User: The target is a bacterial restriction alleviation protein of the Lar family.

Target sequence: MMRDLTGKAKPCPMCGSERVYLEEPTYEGIFDVKIRCADCGLMGFKSFMRGAKNPVEKTIDYWNERKYKG

Starting binder: HNKIPANMIKDQADNFKDAAKDAKKVVRKSKSLTQKDLEKIIKLIMKIHSRHLDELAKRFPGTKKYVSDTKKRMKKIAKKILND

In silico complex, binder last:
């Protein structure tokens, strides 16, 4: 399922686009939660076991709290 | 312009580590899941993350080295978690 996250996820840290989508493909027992920018193609993703608490919120938090490492 | 994608790529090894550790906890608490099941789960997570990393490298070609390094790190993490 693909969802528009306007107002929940911060704009893309690469290009500033507000057009970010969430995708939740499922594989038996694994939730693959992905956020993708529709304009530049940047994406962030996390995987969760079935029964994990708040997988979408945790993935949005990951997307919102980008850190530079170097 | 590759700075942000490279950081997100390196972060995916940490995200993989978290997912693999969570999988190990679920298997350890289960009465029906085995070490062989844990191996299958970790391989599936690695396949999913590798597919996504390849998409990032295709979109941002300057990140191919970071993708390769991150895949190597995920393999080392998987071996450590399965052997502990």
């Amino acid at each position: 399922m693909m969802r528009d996250l306007t107002g929940k996820a911060k704009p893309c840290p690469m290009c500033g686009s507000e057009r970010v989508y969430l995708e939740e493909p499922t594989y038996e027992g694994i939730f693959d939660v992905k956020i993708r920018c529709a304009d530049c193609g940047l994406m962030g993703f996390k995987s969760f076991m079935r029964g994990a608490k708040n997988p979408v919120e945790k993935t949005i938090d990951y997307w919102n709290e980008r850190k530079y490492k170097g | 312009h590759n700075k942000i994608p490279a950081n997100m790529i390196k972060d995916q090894a940490d995200n993989f580590k978290d997912a693999a550790k969570d999988a190990k906890k679920v298997v350890r608490k289960s009465k029906s899941l085995t070490q062989k099941d844990l191996e299958k789960i970790i391989k599936l997570i690695m396949k999913i993350h590798s597919r996504h990393l390849d998409e990032l490298a295709k979109r941002f070609p300057g990140t191919k080295k970071y993708v390769s390094d991150t895949k190597k790190r995920m393999k080392k993490i998987a071996k450590k978690i399965l052997n502990d």

All the structures and binding outcomes discussed here come from a model, and none is a measurement.

What does I48L do to the binder?

Model: Predicted affinity is about the same. I48, in the binder's second helix, lies against the target's Y27 and D32, and leucine touches both as well. These equally sized hydrophobic side chains seem interchangeable here. The starting binder remains the working design.

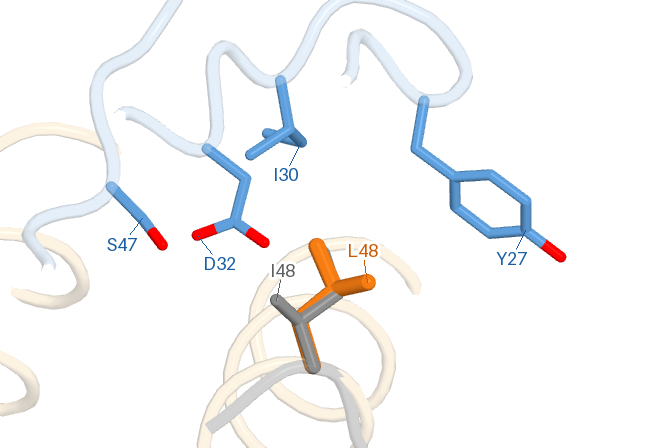
I48L beside target Y27, I30, D32 and S47, with the old side chain in gray, the new one in orange and target residues in blue. These views use one predicted model apiece and draw its polar contacts as dashes; some don't hold up in repeat predictions, and the text doesn't count them.

User: What about K3R, in the binder's N-terminal loop?

Model: The design ranks about level. K3 has no lasting contact with the target, and arginine only grazes the target's Y68. The swap preserves the positive charge and adds little to the interface, so K3 stays.

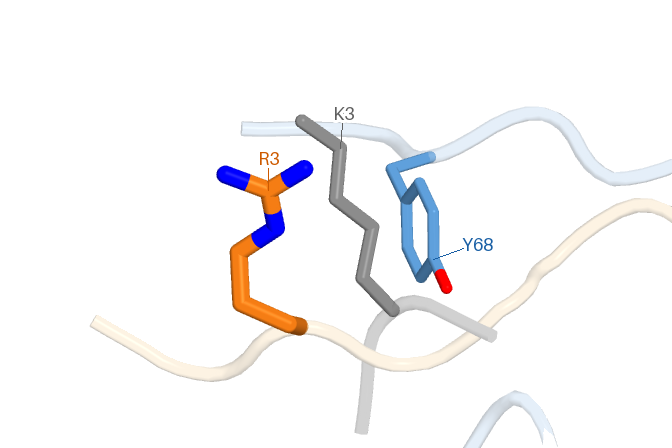
K3R near target Y68, with the old binder superimposed on the new pose.

User: How does H52Y fare, in the second helix?

Model: It makes no real difference to predicted binding. H52 hydrogen-bonds to the target's D32 and rests against its K34, M43 and F45. Tyrosine also bonds to D32 and touches K34 and F45, but loses M43. The larger ring is accommodated without apparent benefit, and the mutation is not kept.

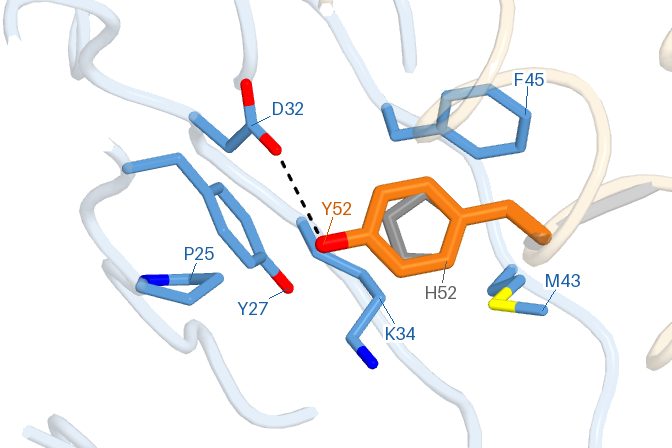
H52Y among target Y27, D32, K34, M43 and F45.

User: And I45F?

Model: The variant is an equally good predicted binder. Binder I45, in the second helix, touches the target's I30, and phenylalanine extends that contact to target S47 and F48. Other contacts slip, including binder L53 with target F45, which may offset the added surface. The working design is unchanged.

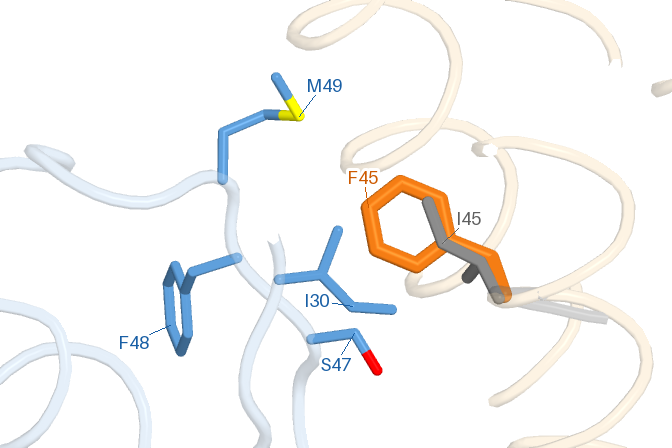
I45F beside target I30, S47, F48 and M49.

User: What happens with V26I, in the first helix?

Model: Predicted affinity holds steady. Valine and isoleucine both make a hydrophobic contact with the target's M49. The extra carbon finds no new partner, and V26 stays.

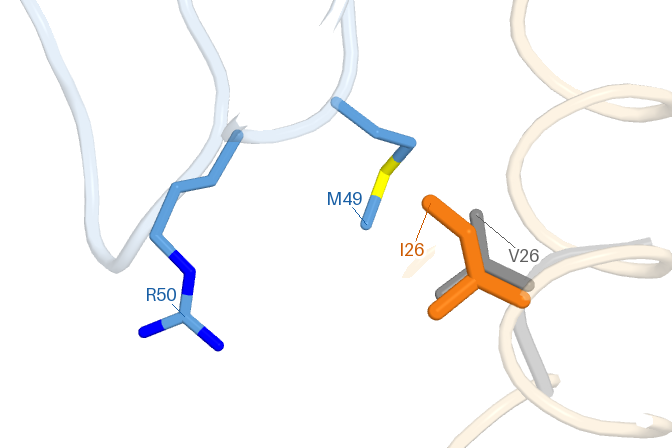
V26I next to target M49 and R50.

User: What does E55S do?

Model: It ranks about the same as the working design and is not adopted. E55, in the second helix, leans on the target's M43, whereas the short serine scarcely reaches it. Neither that contact nor the negative charge appears essential in this design.

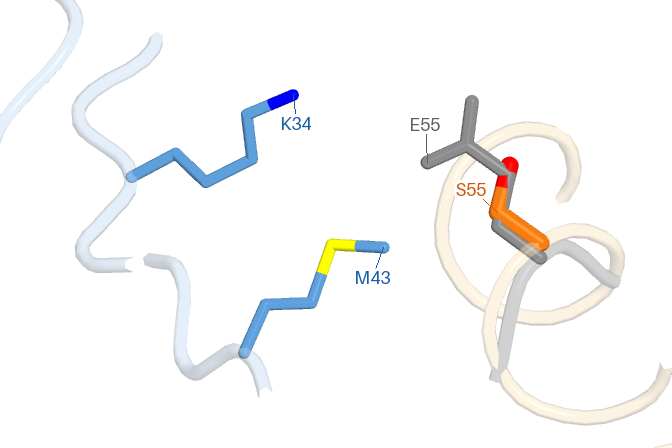
E55S near target K34 and M43.

User: How about M8K, in the first helix?

Model: Predicted binding is essentially unchanged. M8 touches the target's L42 and W63, and its backbone hydrogen-bonds to target Y62. Lysine keeps L42 and the backbone bond, and lies against Y62 in place of W63. Its long aliphatic stem can probably stand in for much of methionine. M8 is retained.

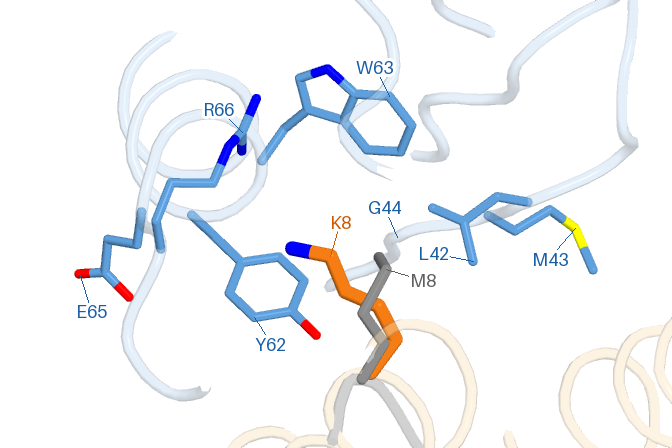
M8K among target L42, Y62, W63 and R66.

User: What comes of I45V?

Model: The ranking hardly moves. Valine is smaller than isoleucine but still reaches the target's I30. Together with the phenylalanine result, this suggests a position that is relaxed about size. I45 stays.

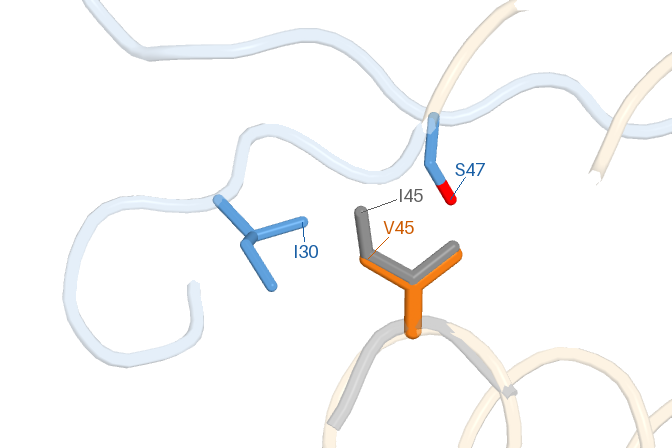
I45V beside target I30 and S47.

User: What is the effect of H49L?

Model: The variant is predicted to bind more weakly. H49, in the second helix, sits against the target's F45 and hydrogen-bonds to its S47. Leucine preserves the F45 contact but has no polar group to offer the serine hydroxyl. Losing that bond is the likely cost, so the working design keeps H49.

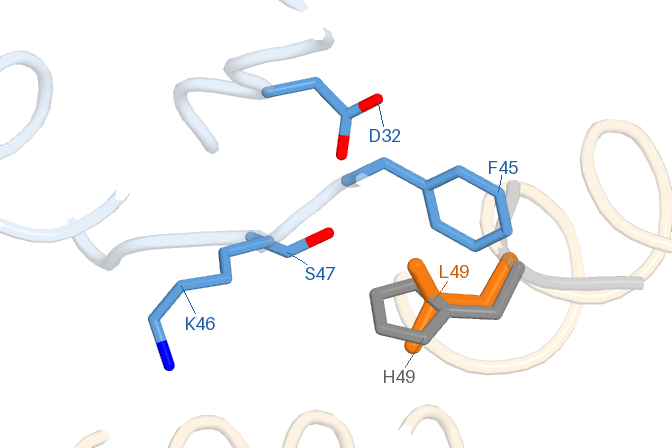
H49L near target D32, F45, K46 and S47.

User: And R59H, late in the second helix?

Model: Predicted affinity is comparable. Arginine and histidine both rest against the target's G41, which suggests that this contact needs neither arginine's length nor its full positive charge. The mutation is not carried forward.

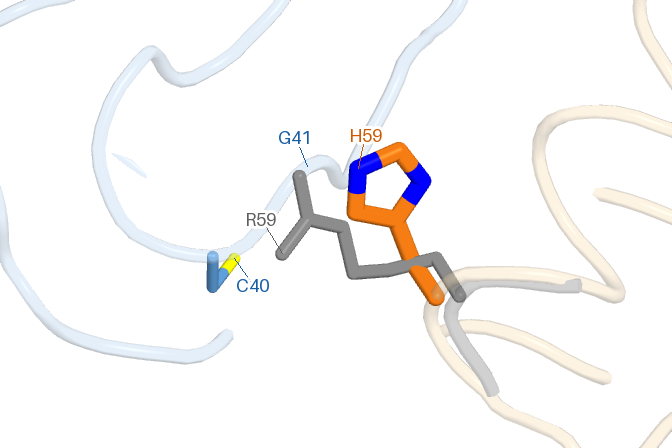
R59H next to target C40 and G41.

User: What does H52N do?

Model: This design is predicted to bind more tightly. Asparagine keeps the hydrogen bond to the target's D32 and the contacts with its M43 and F45. It also hydrogen-bonds to target K34, which histidine and tyrosine merely touch. An amide can donate to a carboxylate while accepting from a lysine, so it plausibly suits this pair of opposite charges.

Binder D11 gains a hydrogen bond to target Y62 too, but that bond also appears with I45F, E55S, M8K and R59H, where the ranking stays level. H52N becomes part of the working design.

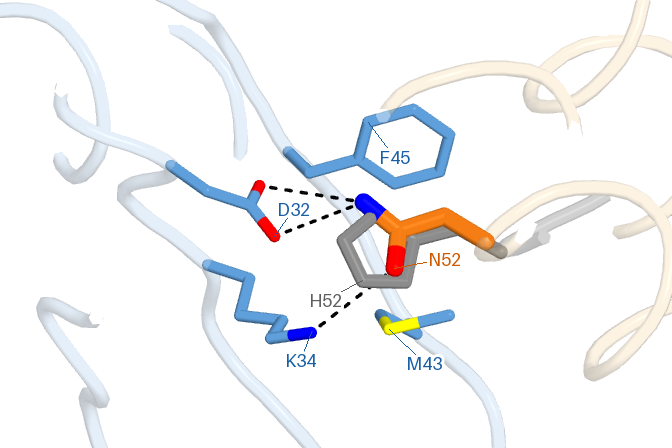
H52N among target D32, K34, M43 and F45.

User: With that in place, how does A19G fare?

Model: It ranks level with the new working design. In the first helix, the methyl group of A19 meets the target's S47, and glycine leaves only a faint contact. That methyl seems to contribute little, though removing it brings no gain either. A19 stays.

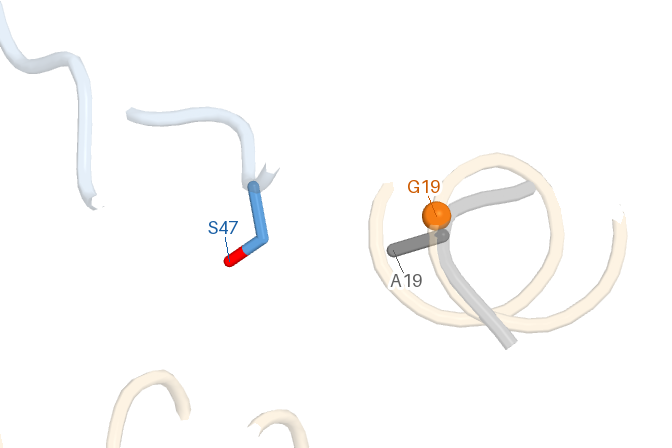
A19G next to target S47.

User: What about R51A, in the second helix?

Model: There is no clear change in predicted affinity. In the working design R51 lies against the target's Y27 and hydrogen-bonds to it, while alanine makes no persistent contact. The interaction looks dispensable, although the contacts do not show why. The mutation is not kept.

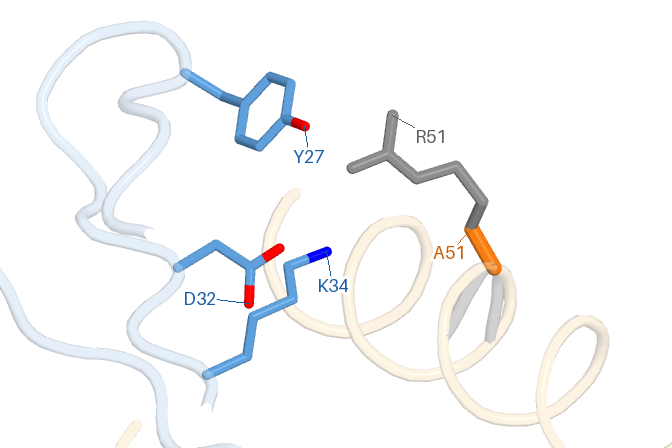
R51A near target Y27, D32 and K34.

User: And I45M?

Model: It is neither a better nor a poorer predicted binder. The flexible methionine touches the target's I30 just as isoleucine does. Every hydrophobic side chain tried here maintains that contact, and the working design keeps I45.

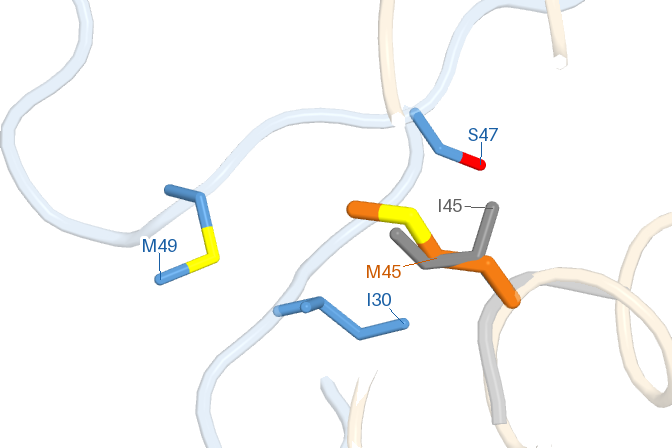
I45M beside target I30, S47 and M49.

User: What happens with N15K, in the first helix?

Model: Predicted affinity is far lower. N15 hydrogen-bonds to the backbone of the target's F45, in a strand, and lies against target K46. With lysine, the model cannot place the binder reliably, so there are no new contacts to interpret. A reasonable inference is that the long side chain cannot reproduce the short amide's backbone bond, and that its positive charge is unwelcome near K46. N15 stays.

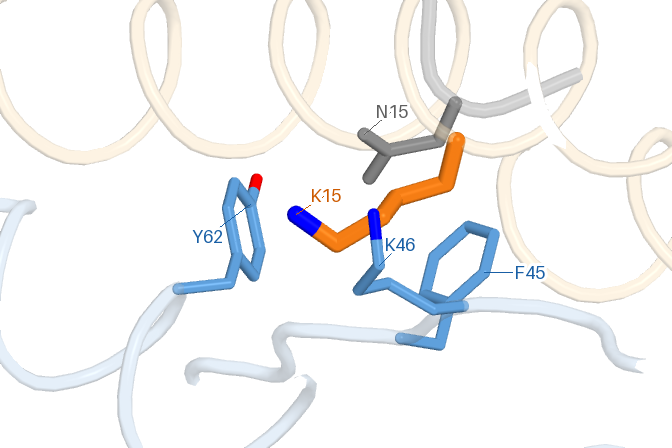
N15K near target F45, K46 and Y62, with the variant superimposed on the earlier design's pose.

User: How does N2V do?

Model: The design ranks much as before. N2, in the N-terminal loop, just brushes the target's M14, and valine has no stable contact at all. The position seems too peripheral to profit from a hydrophobic side chain, so the working design is unchanged.

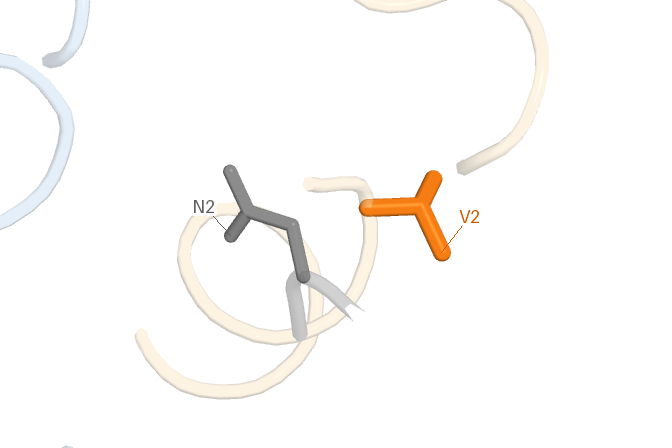
N2V with the old binder superimposed on the new pose and no target residue close enough to be drawn.

User: What does Q12F do, in the first helix?

Model: The variant is a better predicted binder. Q12 touches the target's F45 and hydrogen-bonds to both the F45 backbone and target Y62. Phenylalanine gives up those bonds and settles against target M43 and F45. Covering this nonpolar patch with an aromatic ring is probably worth more than the lost polar contacts.

The binder's N-terminal contacts also rearrange, which may contribute. Its P5 meets target Y68, its N7 bonds to the backbone of target K67, and its M8 reaches target P13, while its I4 leaves P13 and Y68. Q12F joins the working design.

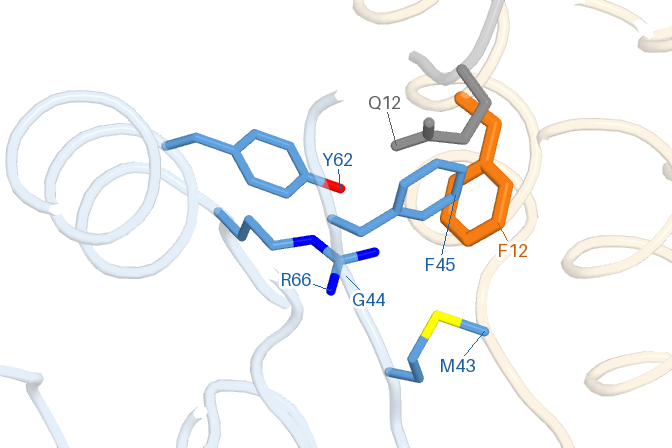
Q12F among target M43, G44, F45, Y62 and R66.

User: Which design ranks highest overall?

Model: The Q12F/H52N design, whose predicted affinity is far higher than the starting binder's and whose interface is modelled with confidence.

Its sequence is: HNKIPANMIKDFADNFKDAAKDAKKVVRKSKSLTQKDLEKIIKLIMKIHSRNLDELAKRFPGTKKYVSDTKKRMKKIAKKILND

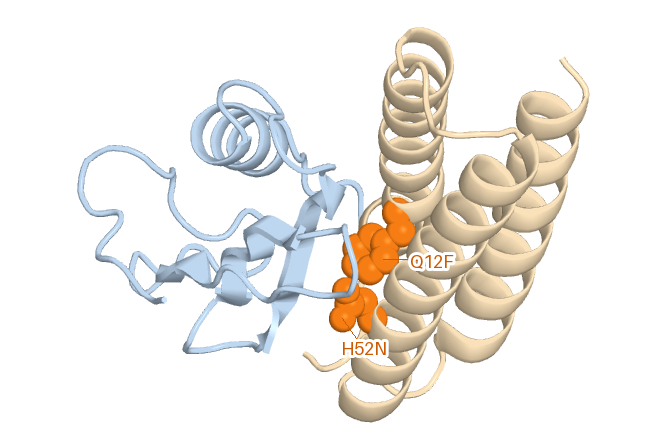
The whole final complex, with the target in pale blue, the binder in pale orange and the Q12F/H52N side chains as orange spheres.

User: What does this target want from a binder?

Model: The predictions favor nonpolar cover over the target's M43 and F45, with small polar side chains placed around it. On the binder, that means an aromatic ring at 12, an asparagine at 52 that can bond to target K34, and an asparagine at 15 that bonds to the target's F45 backbone. Histidine is preferred to leucine at 49. Its bond to target S47 is absent from the final model, however, as is the bond from N52 to target D32, so those details are less certain.

Around this center, binder I4, P5, M8 and F60 cover the target's P13, M14 and L42 region, while binder A23, V26, I41, L44 and I45 meet target M49 or I30. The final model also has salt bridges from binder D11, D18 and E55 to target R66, K46 and R36, respectively. These suggest that acidic side chains suit the rim, though no round establishes their value.

Positions 26, 45 and 48 accept the other hydrophobic residues tried, and the mutations at 2, 3, 8, 19, 51, 55 and 59 leave predicted affinity about the same. The substitutions the predictions argue against are leucine at 49 and, most strongly, lysine at 15.